Target, the putative HTH-type transcriptional regulator YybR from Actinomycetes: MTRSRALDPNVCGVTAAIAVIDGKWKTALLWLLESGPRRPGELRRLLPGLTEKVLTQALREMETDGLVHREVHDVLPLKTEYSLTGFGRELSEALAPVSDWGHRRLERLTTAPEGRPAS

Starting binder, a 118-residue nanobody (VHH): EVQLVESGGGVVQPGGSLRLSCAASGFTISTSLMYWYRQAAGIERELIATISSFGITYYVDSVKGRFTISRDNSENTMYLQMNSLRAEDTGLYYCARREGSFTPIGYWGQGTLVTVSS

Modelled complex:
Amino acid sequence: MTRSRALDPNVCGVTAAIAVIDGKWKTALLWLLESGPRRPGELRRLLPGLTEKVLTQALREMETDGLVHREVHDVLPLKTEYSLTGFGRELSEALAPVSDWGHRRLERLTTAPEGRPAS
Amino acid sequence: EVQLVESGGGVVQPGGSLRLSCAASGFTISTSLMYWYRQAAGIERELIATISSFGITYYVDSVKGRFTISRDNSENTMYLQMNSLRAEDTGLYYCARREGSFTPIGYWGQGTLVTVSS
């Protein structure tokens, strides 16, 4: 029996997961937020080339997808911080083996020619 | 400084049990991805068990149902309970820490030897 919808992202778990980290910056934001809450200005300083507009949009999308939490502290001046939700941290940890695979690929591109790698 | 120290290895008969400990210092074990690896002679280290920061565990098929990974946050220690041991479980057992989900595993213990002899 074939699938009623080929390549439907909402049916495939891997495709659904990739959809929430699609784009240039979301995996980097997951990485930076894994160590704790961060303010938007800090995120921009840590990611050269990330504009305020692109950061705001990415964080809004990640909040909508349940990956980050936006906190506004009740002190003056008002301070906004972002942190991973539990669901966001689960995704980040689920990506660790994918990151390991990616590092192995990068090693192949820098050390092995077209032939069989020595190791 | 991050350190991991394994203990609890020894010689045991097939079908026996051992409990390995991984005492951690320099970080809080409950907030890290933690791993158990083993290495038989002449073979690369192989992953055998993982515990996430949320306590979610994963096991490779060869140990599933026989080994249990756990942790005690008050002692900052991770454990591997090994039951129904087999000769092929013989090897040097390492605990390991991944500091961040997107970086390679960078911290390893010295290992503790498990010998299962018939």

The site is a helical surface of the target. Residues are numbered sequentially along each chain, not by an antibody scheme. The binder's L33 (CDR1), S53 and F54 (CDR2) gather around target E90 and E93. In CDR3, R98 pairs with target D100, S101 hydrogen-bonds to target E34, F102 lies in a largely nonpolar patch around target W31, and P104 rests against target H103.

All structures and outcomes here are computed, so each change in binding is a prediction rather than a measurement. Each design is compared with its parent, the best design up to that point.

The first edit, S52->K in CDR2, replaces a serine that only grazes target E93. The design ranks about level with the parent, and the edit is not kept. K52 lies against E93, while binder S53 gains contact with target R89 and binder I56 with target E90. The cost of ordering a flexible lysine may offset these additions.

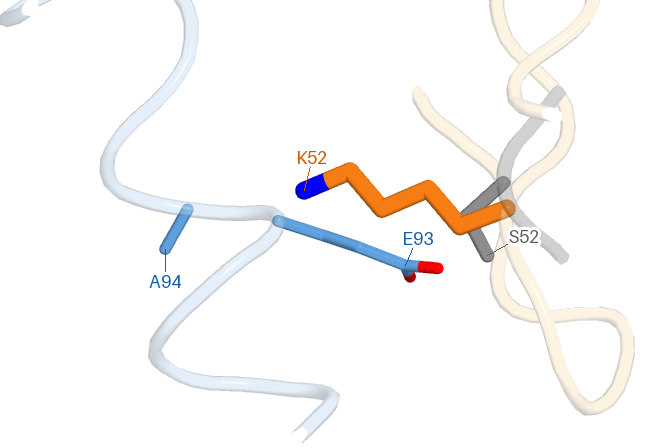
S52->K near target E93 and A94, with the old side chain in gray, the new one in orange and target residues in blue. Dashes in these pictures mark polar contacts in a single prediction; the text goes by what most predictions agree on, which may be fewer bonds.

F102->N changes the CDR3 residue that sits among target T27, L30, W31, S92 and L95 and bonds through its backbone to target S99. The edit is predicted to destabilize the complex and is dropped. No reliable pose emerges, but a small polar amide is probably a poor substitute for a ring against leucine and tryptophan.

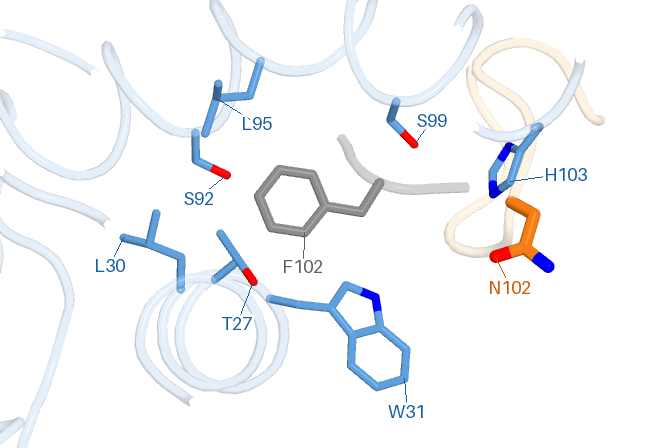
F102->N overlaid on the parent's pose, with target T27, L30, W31, S92, L95, S99 and H103.

Next door, S101 hydrogen-bonds to target E34 through both backbone and side chain. With S101->R, the design is predicted to bind worse, so serine stays. The arginine cannot be placed with confidence. Although its charge complements glutamate, it probably cannot reproduce the close geometry of the short hydroxyl.

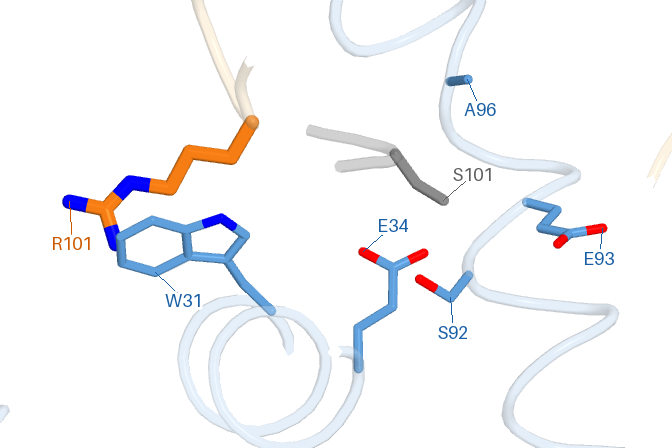
S101->R overlaid on the parent's pose, with target W31, E34, S92, E93 and A96.

Y35->L alters a CDR1 tyrosine in only marginal contact with target A96. This design ranks lower and is set aside. Its pose is uncertain, and so faint a contact does not explain the loss. The tyrosine may instead support the binder's own loops.

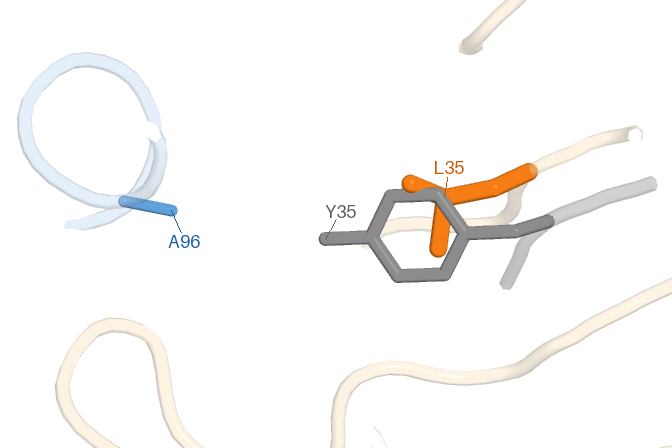
Y35->L beside target A96.

In CDR3, R98->F replaces an arginine that lies across target A96 and forms a salt bridge with target D100. Predicted binding is worse, and the parent stands. The new contacts are unresolved, but phenylalanine has no charge to offer the aspartate, making the missing ion pair a likely cause.

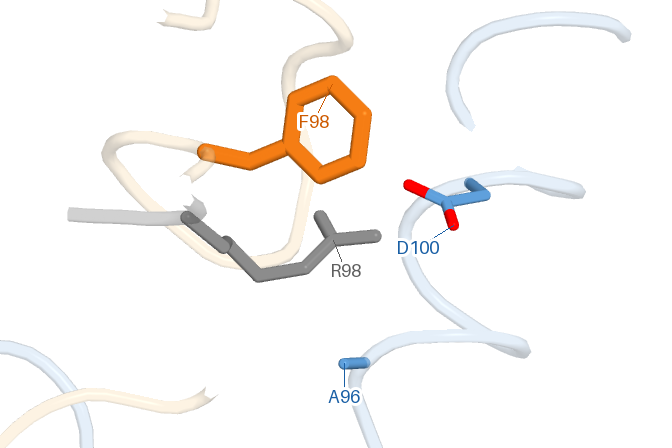
R98->F overlaid on the parent's pose, with target A96 and D100.

L33->N and S53->H together change the leucine that rests on target E93 and the serine that hydrogen-bonds to it. The pair is predicted to destabilize the complex, and neither edit is retained. There is no dependable pose to inspect. Lost nonpolar contact or crowding by histidine could each be responsible.

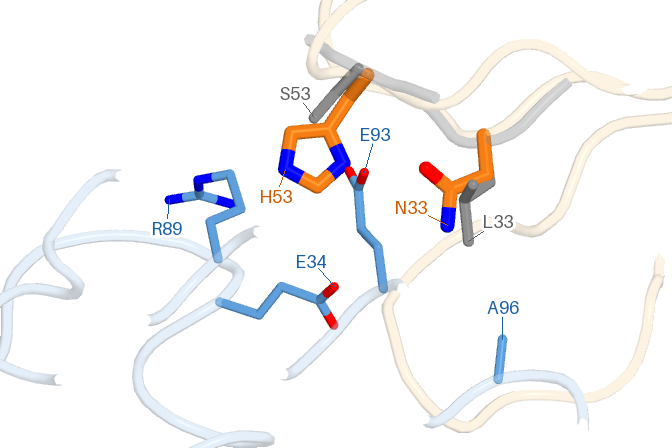
L33->N and S53->H overlaid on the parent's pose, with target E34, R89, E93 and A96.

L33->K and S53->R put positive charges at the same two positions facing target E93. The design ranks lower, leaving the parent in place. Its geometry is uncertain and the edits cannot be separated, but charge complementarity alone seems not to replace the fit of leucine and serine.

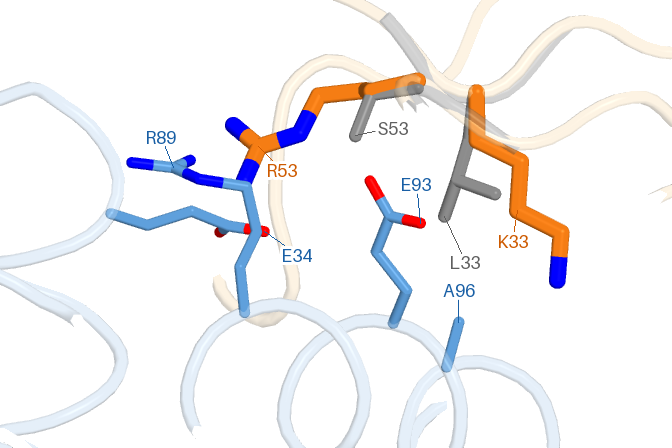
L33->K and S53->R overlaid on the parent's pose, with target E34, R89, E93 and A96.

T103->N exchanges a CDR3 threonine that skims target W31, S99, D100 and H103. This design is predicted to bind better and becomes the parent. N103 only brushes W31, and binder F102 loses its contact with target T27, so the contacts do not account for the gain. Removing a beta-branched residue may ease the loop's conformation in this sequence context.

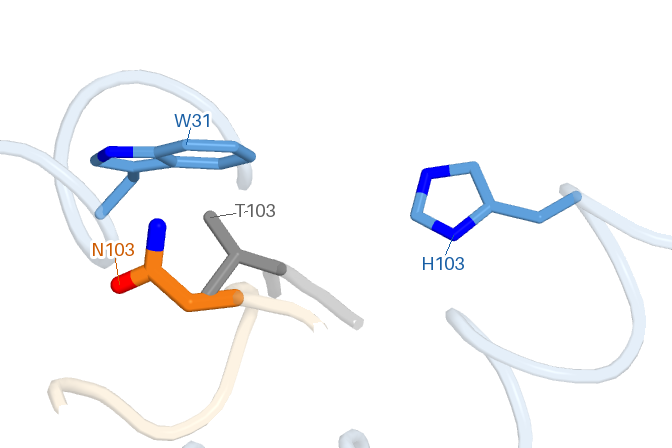
T103->N with target W31 and H103.

F102->Y adds a hydroxyl to the ring that now contacts target L30, W31, S92 and L95. The edit is predicted to destabilize the complex and is discarded. With no trustworthy pose, the reason is tentative: the patch may lack either room or a hydrogen-bond partner for the hydroxyl.

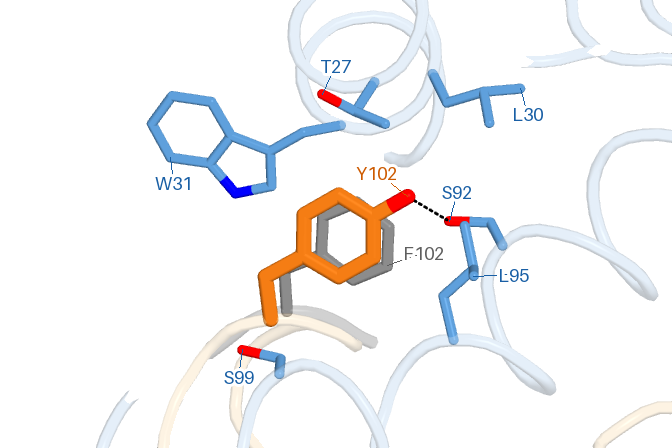
F102->Y with target T27, L30, W31, S92, L95 and S99.

The next design combines L33->D, at the leucine against target E93, with F102->N, at the ring among target L30, W31, S92 and L95. It ranks far lower and is not carried forward. The binder cannot be positioned reliably. F102->N is already unfavorable alone in the starting design, and an aspartate near E93 may add charge repulsion.

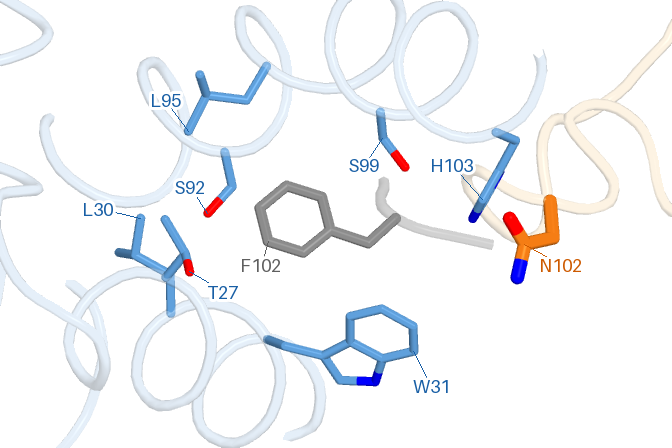
The F102->N edit of this pair overlaid on the parent's pose, with target T27, L30, W31, S92, L95, S99 and H103.

G100->N gives a side chain to a CDR3 glycine that scarcely reaches target E34. The edit is predicted to stabilize the complex greatly, and the parent now carries both N100 and N103. N100 hydrogen-bonds to the backbone of target W31 and presses against W31 and E34, while binder F102 regains target T27. The amide probably fills unused space and anchors the loop, which may also be less mobile without glycine.

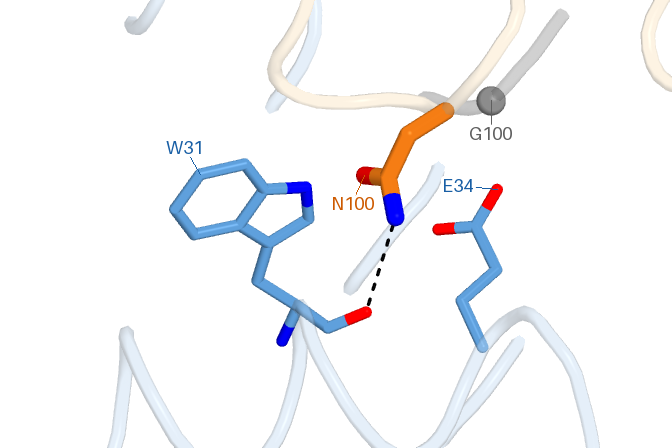
G100->N with target W31 and E34.

Back in CDR2, S52->R replaces the serine at the fringe of target E93. The design is predicted to bind worse, and the edit is rejected. R52 lies against E93 and binder N103 gains a hydrogen bond to target W31, but binder F102 loses target T27. As with lysine, reaching the glutamate with a long cation brings no net benefit, and arginine may also shift how CDR3 sits.

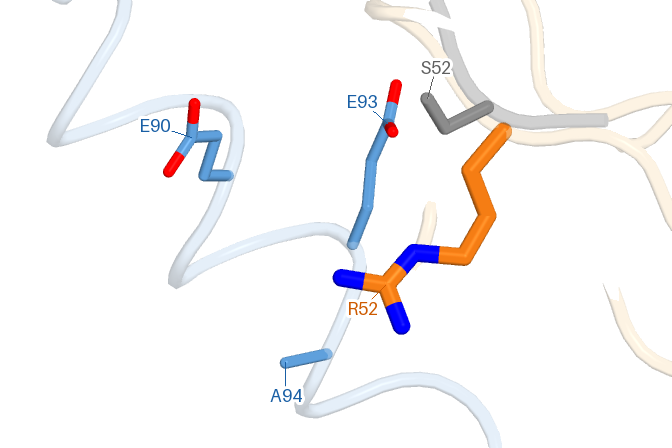
S52->R with target E90, E93 and A94.

R98->Y and N103->Y place two tyrosines in CDR3. The arginine contacts target A96 and pairs with target D100, whereas the asparagine lightly touches target W31 and H103. Predicted binding is far worse, so both edits are dropped. No pose is well defined. Losing the salt bridge would fit the R98->F result, though added bulk at binder position 103 may contribute.

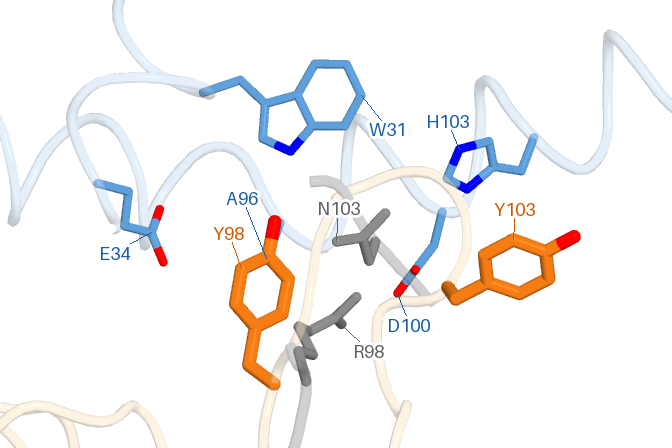
R98->Y and N103->Y overlaid on the parent's pose, with target W31, E34, A96, D100 and H103.

F54->Y modifies the CDR2 ring lying along target G86, R89 and E90. The ranking is essentially unchanged, and the parent is retained. Of those contacts Y54 keeps only E90, and binder N100 no longer rests on target E34. This polar, charged stretch seems to accept a hydroxyl more readily than the patch around binder F102 does.

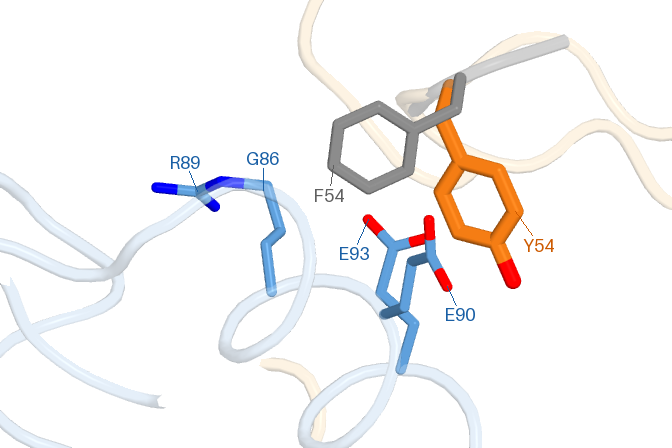
F54->Y with target G86, R89, E90 and E93.

R98->F is next paired with N100->I. The arginine engages target A96 and D100, and the asparagine contacts target W31 and E34, bonding to the W31 backbone. Together the edits are predicted to destabilize the complex severely, and neither is kept. The pose is unresolved, but neither new side chain can make its predecessor's polar interaction, so CDR3 plausibly loses its hold at both positions.

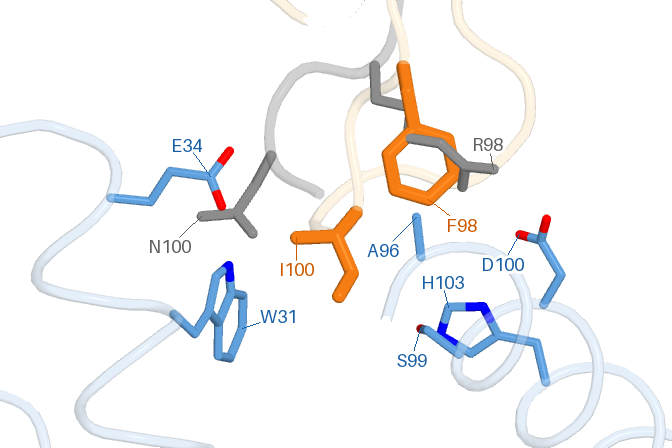
R98->F and N100->I overlaid on the parent's pose, with target W31, E34, A96, S99, D100 and H103.

In CDR2, S52->Y and F54->Y replace the serine that just reaches target E93 and the ring against target G86, R89 and E90. The design ranks higher, and both edits pass into the parent. Y52 sits against E93, and Y54 against E90 and E93. The rings probably offer broad, fairly rigid surfaces to the glutamates' aliphatic stems. Because F54->Y alone is neutral on the same parent, the gain appears to need Y52, either by itself or in cooperation with Y54.

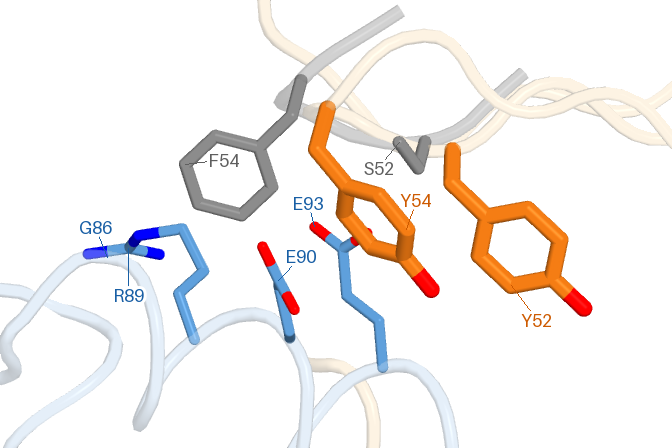
S52->Y and F54->Y with target G86, R89, E90 and E93.

N103->T restores the starting threonine where the asparagine makes only glancing contact with target W31. Predicted binding is about the same, so N103 stays. T103 lies more closely against W31, and binder N100 gains a hydrogen bond to target E34. The earlier advantage of asparagine seems to depend on context, perhaps fading once N100 anchors the loop.

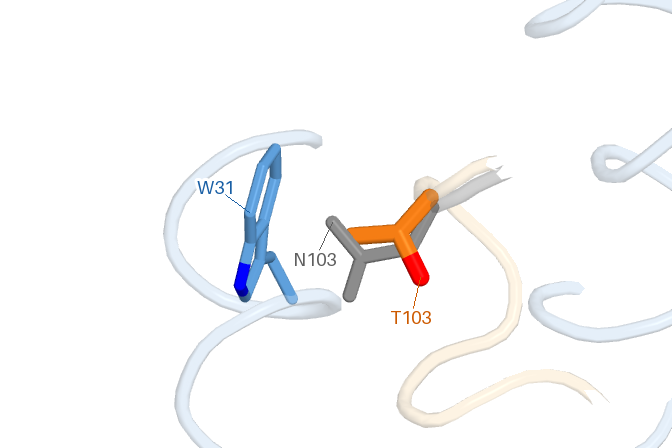
N103->T beside target W31.

The best design overall carries S52->Y, F54->Y, G100->N and T103->N. It ranks far higher than the start, and its interface is predicted with confidence.

Its sequence: EVQLVESGGGVVQPGGSLRLSCAASGFTISTSLMYWYRQAAGIERELIATIYSYGITYYVDSVKGRFTISRDNSENTMYLQMNSLRAEDTGLYYCARRENSFNPIGYWGQGTLVTVSS

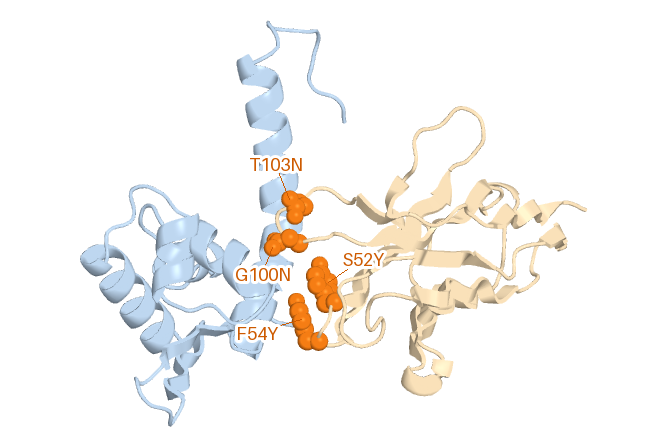
The whole final complex, with the target in pale blue, the binder in pale orange and the side chains that differ from the start as orange spheres.

Against this target, the predictions favor a CDR3 that surrounds a nonpolar ring with well-placed polar groups. Binder position 102 is best as phenylalanine, seated among target T27, L30, W31, S92 and L95. Beside it, asparagine at binder position 100 reaches the backbone of target W31 and gives the largest predicted gain, serine at 101 bonds to target E34, and arginine at 98 pairs with target D100. Around target E90 and E93, the favored binder residues are leucine at 33, serine at 53, and tyrosines at 52 and 54 together. Binder Y35 is worth keeping despite its slight contact, and position 103 accepts asparagine or threonine in the final context.

The predictions disfavor an amide or an added hydroxyl at binder position 102, an aromatic residue at 98, and arginine at 101. Polar or charged replacements at 33, larger residues at 53, isoleucine at 100 and tyrosine at 103 appear only in lower-ranking pairs, so their individual costs are less certain. Although the site is rich in acidic residues, no design that adds lysine or arginine ranks higher, which suggests that close fit and hydrogen-bond geometry matter more here than extra positive charge.